Interviewer: The starting design is a nanobody (VHH) against bacterial thioredoxin.

The target sequence is: MKPIELKEATFADQIAKGVTLVDFWAAWCGPCKMQGPILDALAADLGDAVTIGKINVDDEAALAGRFNIRSIPTLAIFKDGQLADISVGLQSKEALRAKIDAILQ

The nanobody starts as: EVQLVESGGGVVQPGGSLRLSCAASGFTFSSYFTAWYRQAAGIERELIASIDSDGTTFYVDSVKGRFTISRDNSENTMYLQMNSLRAEDTGLYYCARRADRKDEKDYWGQGTLVTVSS

Co-folded model of the target and the binder:
């Protein structure tokens, strides 16, 4: 399943059920460009087990503000609508997989 | 003024080792996302390793287990230890400070050449 774009209007519905990994990013962000391919690979590995969403902080300032996003990339994991984990900075596929596996248990 | 100066490149046989250094002025490594990039002839620069402000490291698959990124904050120097070098590791190696916060700029060094030849 490919990562999906999240916006304020769709955010609550998209994270309401199951596990959703959210990538806060922007076009000017160097490390964010490296995070993208990592998330594509993770999505391929996990299939339907996890939804992966992306939020462009320049387009969705209200969402970025709600979660106090100060530097990017920031990767947040929600389980059934509740924030389960948040990590700042470029994250490896293995690190994200371990966090998701722990949340799915 | 922010400057990054790479050193330590050279010619080495396959299986050999090199350590690259990146000396910084105008900032401290511990406050920024910094990385090593590699550029082979005819190819865009590619990320090979990074170290974040909290010390978290990242490596691309092609160098995992062979390369180690580190920094010495007292010397304000970032390093790349390259072991088990291969011909495909040949290229111009750059250190960089990459923007991860709004209104920051990217900064690049001049590059240091690594040649792995049989």

How does it sit?

Designer: Its Phe33, in CDR1, rests against target Pro31 and Leu90, and Phe58, in CDR2, against target Ile38, Leu90 and Ser92. CDR3 lies along target Trp28, Gly30 and Pro31 and reaches Ser71 and Ile72. From the framework, Leu47 meets target Met34, while Lys64 forms a salt bridge with target Glu94, which also has the binder's like-charged Asp61 nearby.

Numbering is sequential along each chain, not an antibody scheme. All structures and effects here are computed predictions, not measurements.

Interviewer: What do Ala99Val and Asp100Tyr do in CDR3?

Designer: They are predicted to destabilize the complex. Ala99 and Asp100 make backbone hydrogen bonds with target Gly30 and Ile72 respectively, and the variant has no reliable pose. Larger side chains may keep the loop from lying close, but neither can be blamed alone.

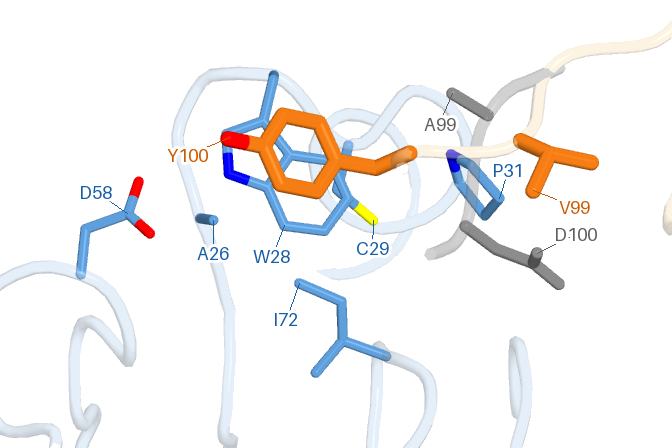
Ala99Val and Asp100Tyr laid onto the earlier pose near target Trp28, Pro31 and Ile72, with old side chains gray, new ones orange and target residues blue. The close-ups each come from a single predicted structure, whose polar contacts are dashed; the discussion ignores those that don't recur across predictions.

Interviewer: And Asp100Glu with Arg101Tyr?

Designer: Predicted binding is reduced relative to the start. There, Asp100 touches target Pro31 and Arg101 touches target Ser71. With a longer acid and a ring in place of flexible arginine, the binder's placement becomes uncertain.

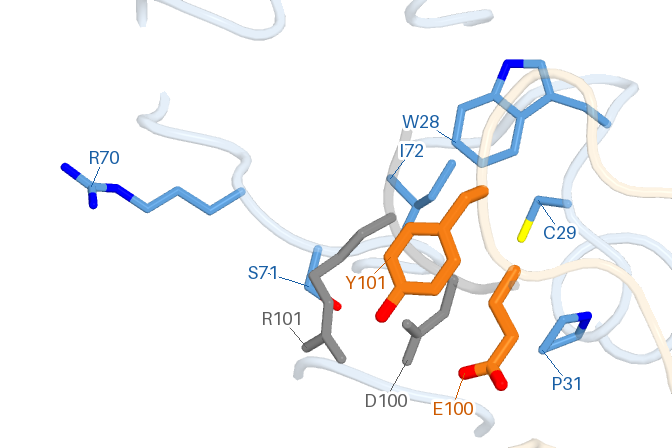
Asp100Glu and Arg101Tyr beside target Pro31, Arg70, Ser71 and Ile72.

Interviewer: What about Asp52Ser, in CDR2?

Designer: It is predicted to stabilize the complex greatly, and this becomes the current lead. Aspartate only grazes target Val88, Gly89 and Leu90, whereas serine sits against Gly89 and hydrogen-bonds to the Leu90 backbone. A small neutral hydroxyl probably fits that stretch better than a charge.

CDR3 adjusts too. Lys102 gains a salt bridge with target Asp58, Arg98 leaves target Gly30 and the like-charged Lys33, and Ala99 loses its hydrogen bond.

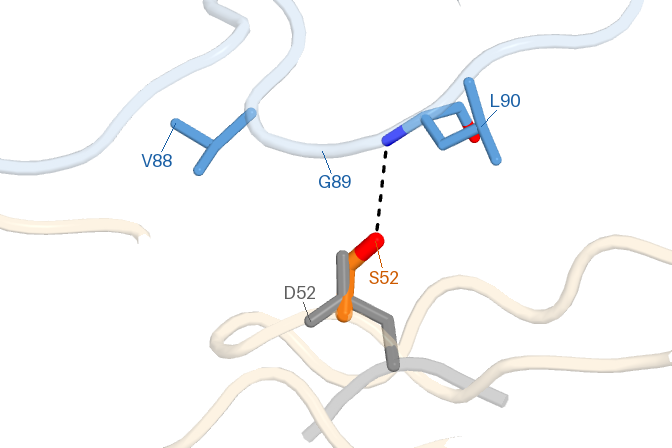
Asp52Ser beside target Val88, Gly89 and Leu90.

Interviewer: With Ser52 carried forward, how do Thr34Met and Asp100Glu fare?

Designer: The variant is much less likely to bind, by the model. In the current lead, Thr34 of CDR1 has no consistent target contact, while Asp100 bonds to the backbone of target Ile72. No dependable pose emerges to separate their effects.

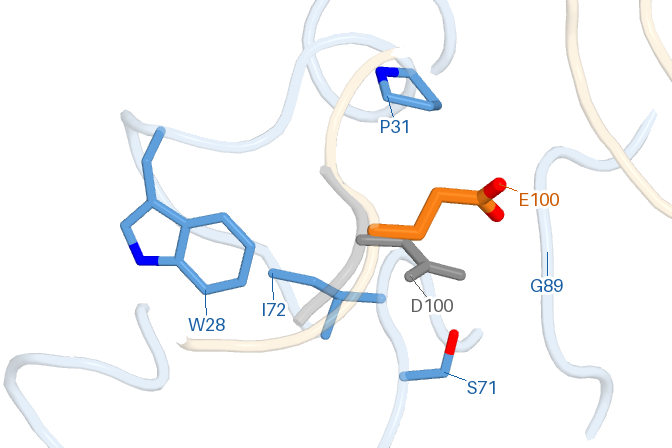
Asp100Glu near target Trp28, Pro31 and Ile72.

Interviewer: And Asp100Glu alone?

Designer: Predicted binding is sharply reduced. The backbone bond to target Ile72 survives, but Ser52 loses its bond to target Leu90, and Lys102 its salt bridge to target Asp58. The charge is the same, so one extra methylene seems enough to disturb other contacts in this pose.

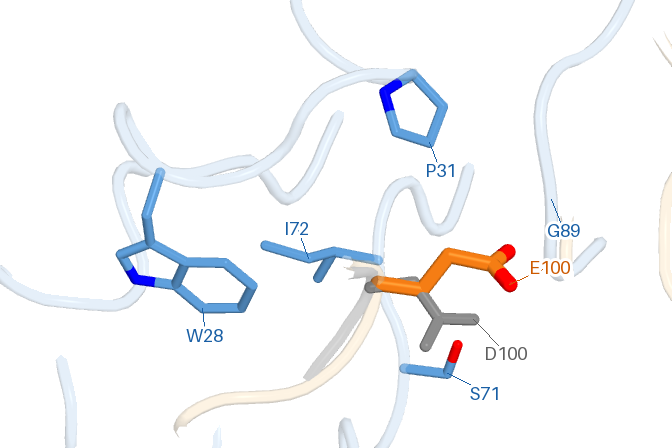
Asp100Glu with target Ser71, Ile72 and Gly89.

Interviewer: What does Arg101Tyr do by itself?

Designer: It is predicted to destabilize the complex severely. Arginine lies along target Arg70 and Ser71, and the tyrosine variant cannot be placed with confidence. A rigid ring may be unable to follow that surface as a flexible chain does.

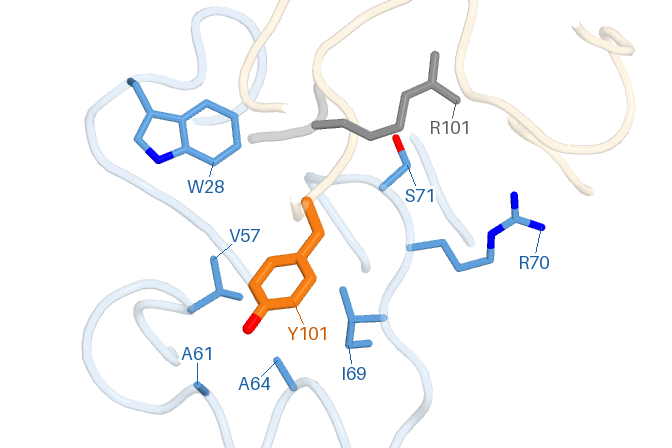
Arg101Tyr near target Ile69, Arg70 and Ser71.

Interviewer: Suppose Asp54Gly, Ala99Gly and Lys102Glu come together.

Designer: By the model, binding becomes far less likely. Asp54, in CDR2, contacts target Val88, Ala99 skims target Trp28 through Pro31, and Lys102 rests on target Trp28 while pairing with target Asp58. Charge reversal could repel that aspartate, and glycines could loosen both loops, but there is no trustworthy pose to confirm either idea.

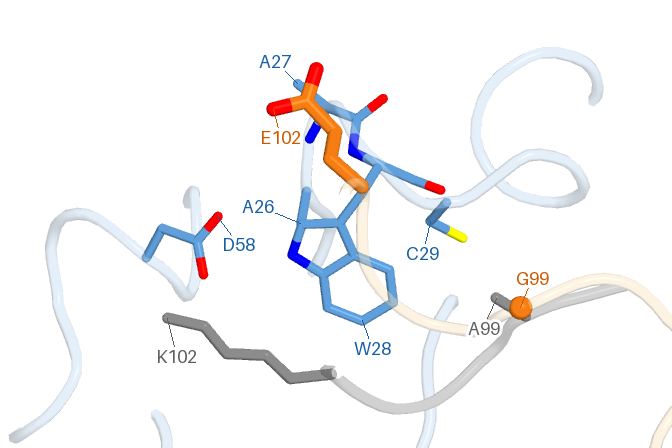
Lys102Glu and Ala99Gly laid onto the earlier pose near target Trp28 and Asp58.

Interviewer: What happens with Phe58Ser in the binder's CDR2?

Designer: Predicted binding is greatly reduced. The ring covers target Ile38, Leu90, Gln91 and Ser92, and without it the binder finds no settled position. Serine is presumably too small and polar to replace that packing.

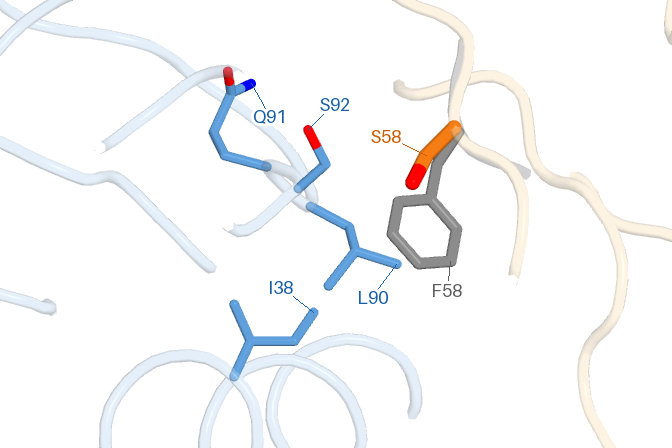
Phe58Ser beside target Ile38, Leu90, Gln91 and Ser92.

Interviewer: And Phe58Ser combined with Asp100Glu?

Designer: The pair is predicted to destabilize the complex strongly. Ser58 only brushes target Leu90 and Ser92. Glu100 keeps the backbone bond to target Ile72, but Ser52 loses its bond to target Leu90, so CDR2 gives up contact at two positions.

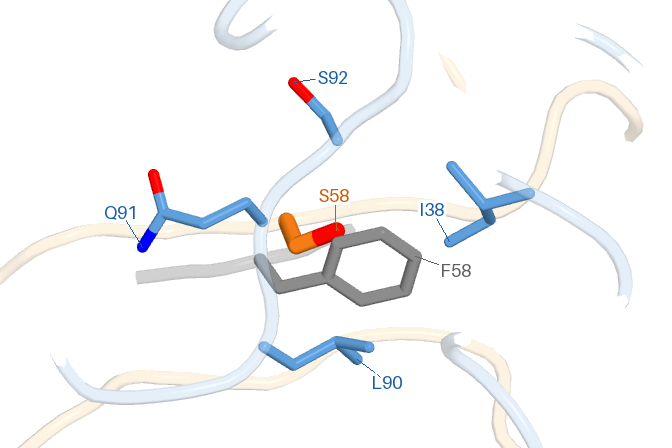
Phe58Ser with target Ile38, Leu90 and Ser92.

Interviewer: How about Ser52Asp, Phe58Ser and Arg98Leu?

Designer: Predicted binding is improved, and all three pass into the current lead. The pose shifts. The restored Asp52 has no lasting contact, Ser58 now meets target Met34, and Leu98 lies on target Gly30, whereas arginine lay on Pro31. Binder Phe33, Leu47 and Val60 gain contacts with target Gly30, Lys33 and Pro37 respectively, while CDR3 lets go of target Ser71 and Ile72.

Neutral leucine may suit the surroundings of target Lys33, and the shift may explain why Ser58 is now tolerated. No single substitution can take the credit.

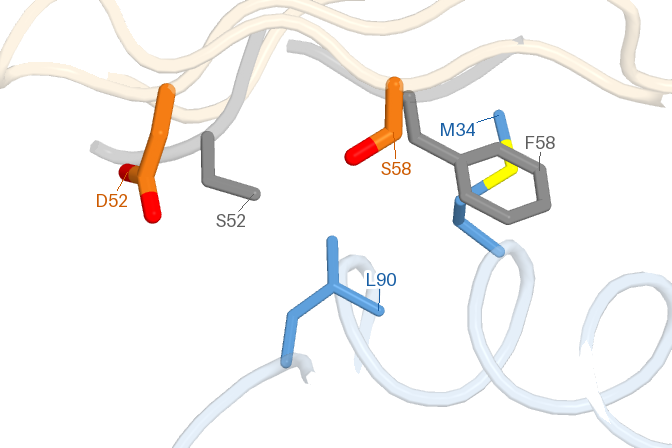
Phe58Ser and Ser52Asp near target Met34 and Leu90, with the old binder laid onto the new pose.

Interviewer: From there, what do Phe33Tyr and Tyr59Ile do?

Designer: They make the nanobody much less likely to bind, by the model. Phe33 nestles against target Gly30, Pro31 and Leu90, while Tyr59, in CDR2, hardly reaches target Met34. A hydroxyl could be costly in that nonpolar patch, though the variant's pose is unresolved and either substitution may be responsible.

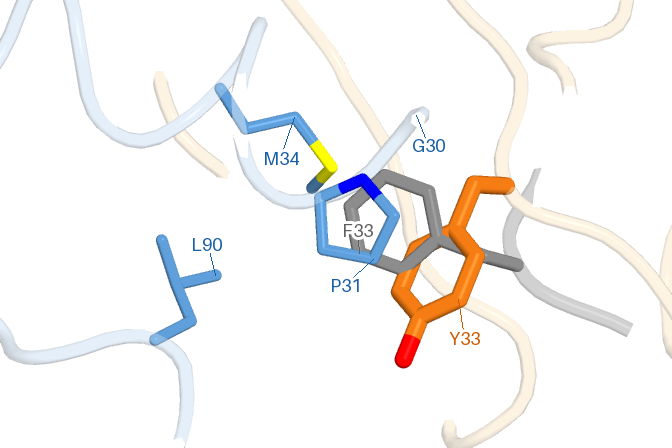
Phe33Tyr among target Gly30, Pro31, Met34 and Leu90.

Interviewer: And Leu98Phe?

Designer: It is predicted to destabilize the complex markedly. The ring keeps target Gly30 and adds target Lys33, but other contacts of the current lead vanish: Val60 with target Pro37, Asp100 with target Pro31, and the Ala99 backbone bond to target Gly30, which the shifted pose had recovered. The extra bulk appears to push the binder out of place.

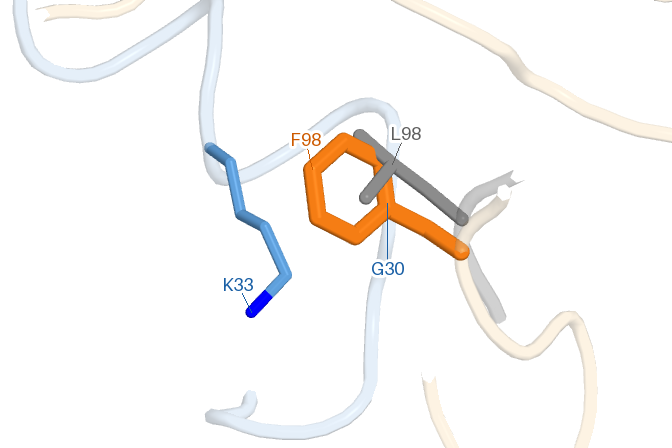
Leu98Phe beside target Gly30 and Lys33.

Interviewer: What follows from Phe33Val, Asp100Glu and Arg101Asp?

Designer: Predicted binding is heavily reduced, with no clear pose. Valine probably cannot span target Gly30, Pro31 and Leu90 as the ring does. However, Asp100 also touches target Pro31, and Arg101, though only glancing off target Trp28, has its charge reversed, so the cause stays open.

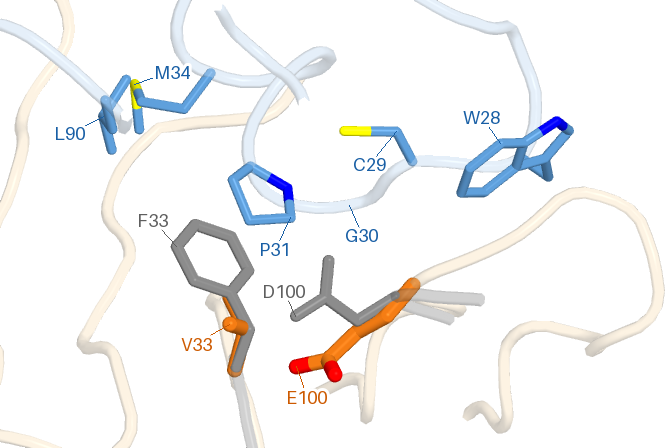
Phe33Val and Asp100Glu laid onto the earlier pose near target Gly30, Pro31 and Leu90.

Interviewer: What about Phe29Ile with Asp100Glu?

Designer: This step is predicted to stabilize the complex, and both substitutions join the current lead. Position 29, in CDR1, makes no regular target contact with either side chain, and Glu100 rests on target Pro31 just as aspartate does. The contacts don't explain the gain. Glutamate may be acceptable here because the pose has changed, or because Ile29 accompanies it.

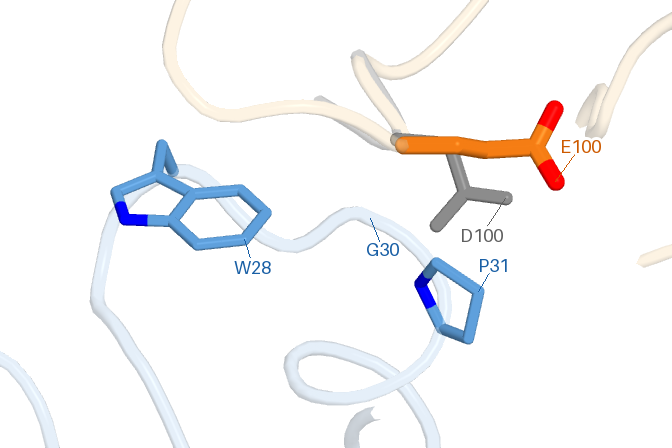
Asp100Glu beside target Trp28, Gly30 and Pro31.

Interviewer: How do Ser58Val and Leu98His compare with that design?

Designer: The model makes binding far less likely. Ser58 sits against target Met34 and Leu98 against target Gly30. Branched valine might crowd the first site, or polar histidine might suit the second poorly, but no convincing arrangement is found.

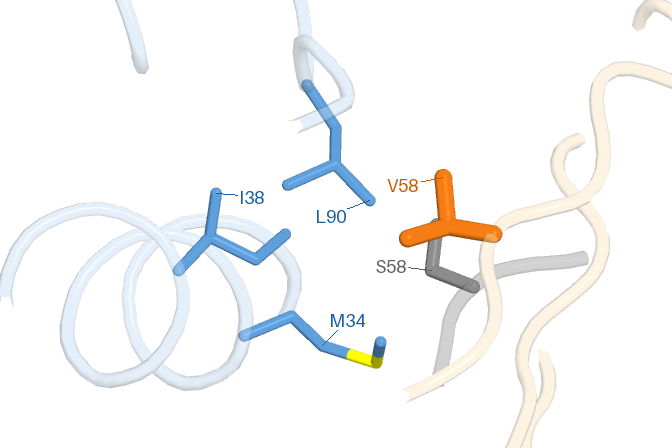
Ser58Val near target Met34, Ile38 and Leu90.

Interviewer: And Ala99Trp?

Designer: It is predicted to destabilize the complex substantially. Alanine's backbone bonds to that of target Gly30, which requires a close approach. The variant has no definite pose, probably because a large indole cannot fit where the chains run so near each other.

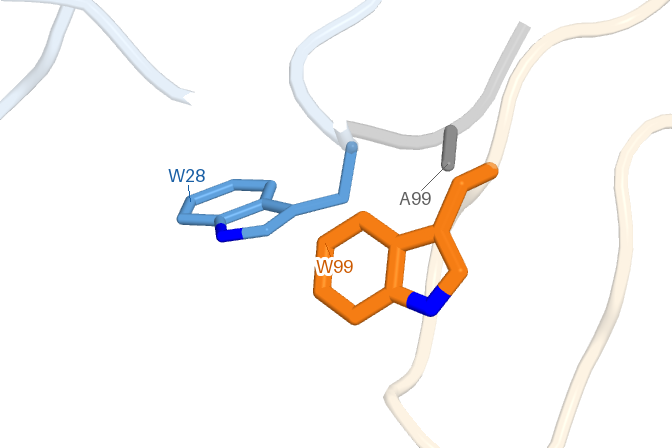
Ala99Trp laid onto the earlier pose beside target Trp28.

Interviewer: What do Glu100Asp, Arg101Gly and Lys102Arg do?

Designer: Predicted binding is much reduced, and the placement is unreliable. In the current lead, Glu100 meets target Pro31, Arg101 grazes target Trp28, and Lys102 contacts both Trp28 and Asp58 of the target. The charges at 100 and 102 are preserved, so altered reach and shape may matter, as may glycine's flexibility or the charge lost at 101.

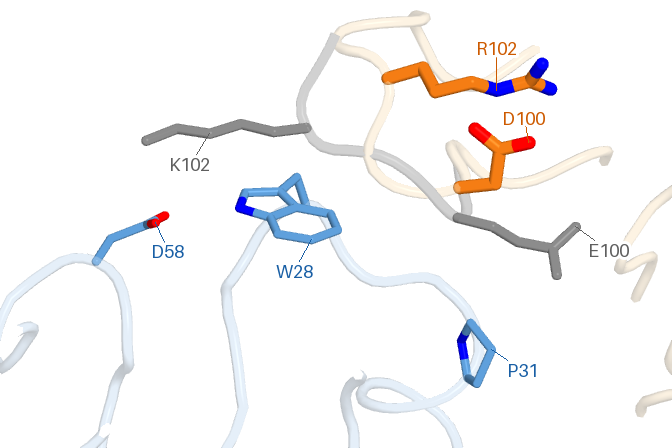
Glu100Asp and Lys102Arg laid onto the earlier pose near target Trp28, Pro31 and Asp58.

Interviewer: And Ser58Gly, Leu98Asn and Ala99Tyr?

Designer: That variant is far less likely to bind, by the model. It alters the binder's contact with target Met34 at position 58 and two contacts with target Gly30, and yields no credible pose. Tyrosine at 99 may crowd the loop as tryptophan seems to, though the other substitutions could contribute.

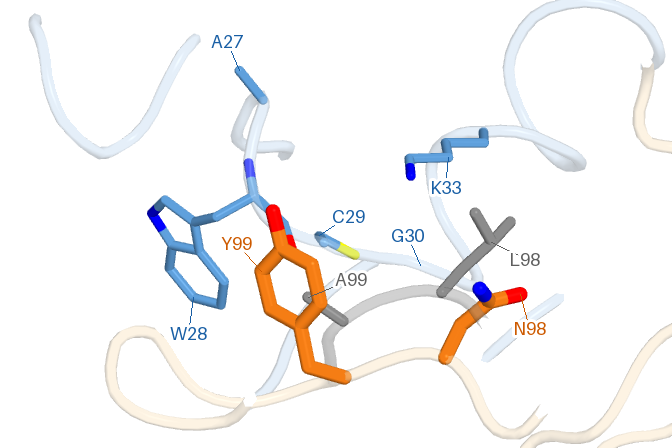
Ala99Tyr and Leu98Asn near target Trp28, Gly30 and Lys33.

Interviewer: Which design is best overall?

Designer: The one carrying Phe29Ile, Phe58Ser, Arg98Leu and Asp100Glu, with position 52 back at aspartate. Its predicted binding is greatly improved over the start, and its interface is modelled with confidence.

Its sequence is: EVQLVESGGGVVQPGGSLRLSCAASGFTISSYFTAWYRQAAGIERELIASIDSDGTTSYVDSVKGRFTISRDNSENTMYLQMNSLRAEDTGLYYCARLAERKDEKDYWGQGTLVTVSS

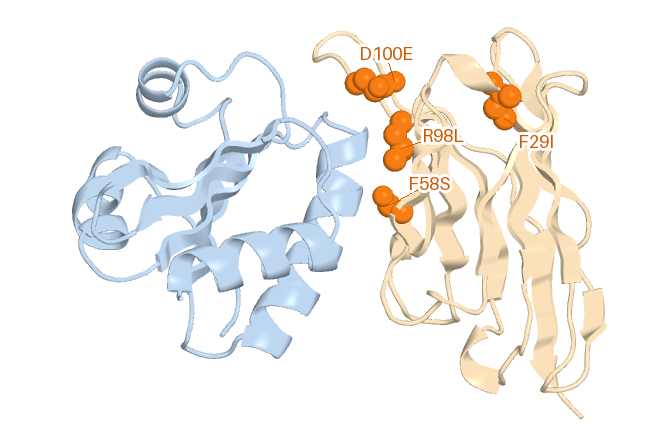
The whole final complex, with the target pale blue, the binder pale orange and side chains that differ from the start as orange spheres.

Interviewer: So what does this target want from a binder?

Designer: The predictions favor close, largely nonpolar packing around target Gly30, Pro31 and Met34. On the binder, that means phenylalanine at 33, a medium-sized aliphatic residue at 98, and alanine at 99, whose backbone bonds to target Gly30. Leu47 and a small Ser58 cover target Met34, Val60 meets target Pro37, and Glu100 leans on target Pro31.

Around that core they favor complementary charges: binder Lys102 with target Asp58, binder Asp106 with target Lys33, binder Asp61 with target Lys93, and binder Lys64 with target Glu94.

They disfavor bulky rings at binder positions 98 and 99. Replacing Phe33 or Lys102 also looks risky, though that evidence comes only from combined substitutions. Positions 52, 58 and 100 depend on context: the earlier pose favors Ser52, Phe58 and Asp100, while the shifted one accommodates Asp52, Ser58 and Glu100, so those side chains are best judged together with the pose they support.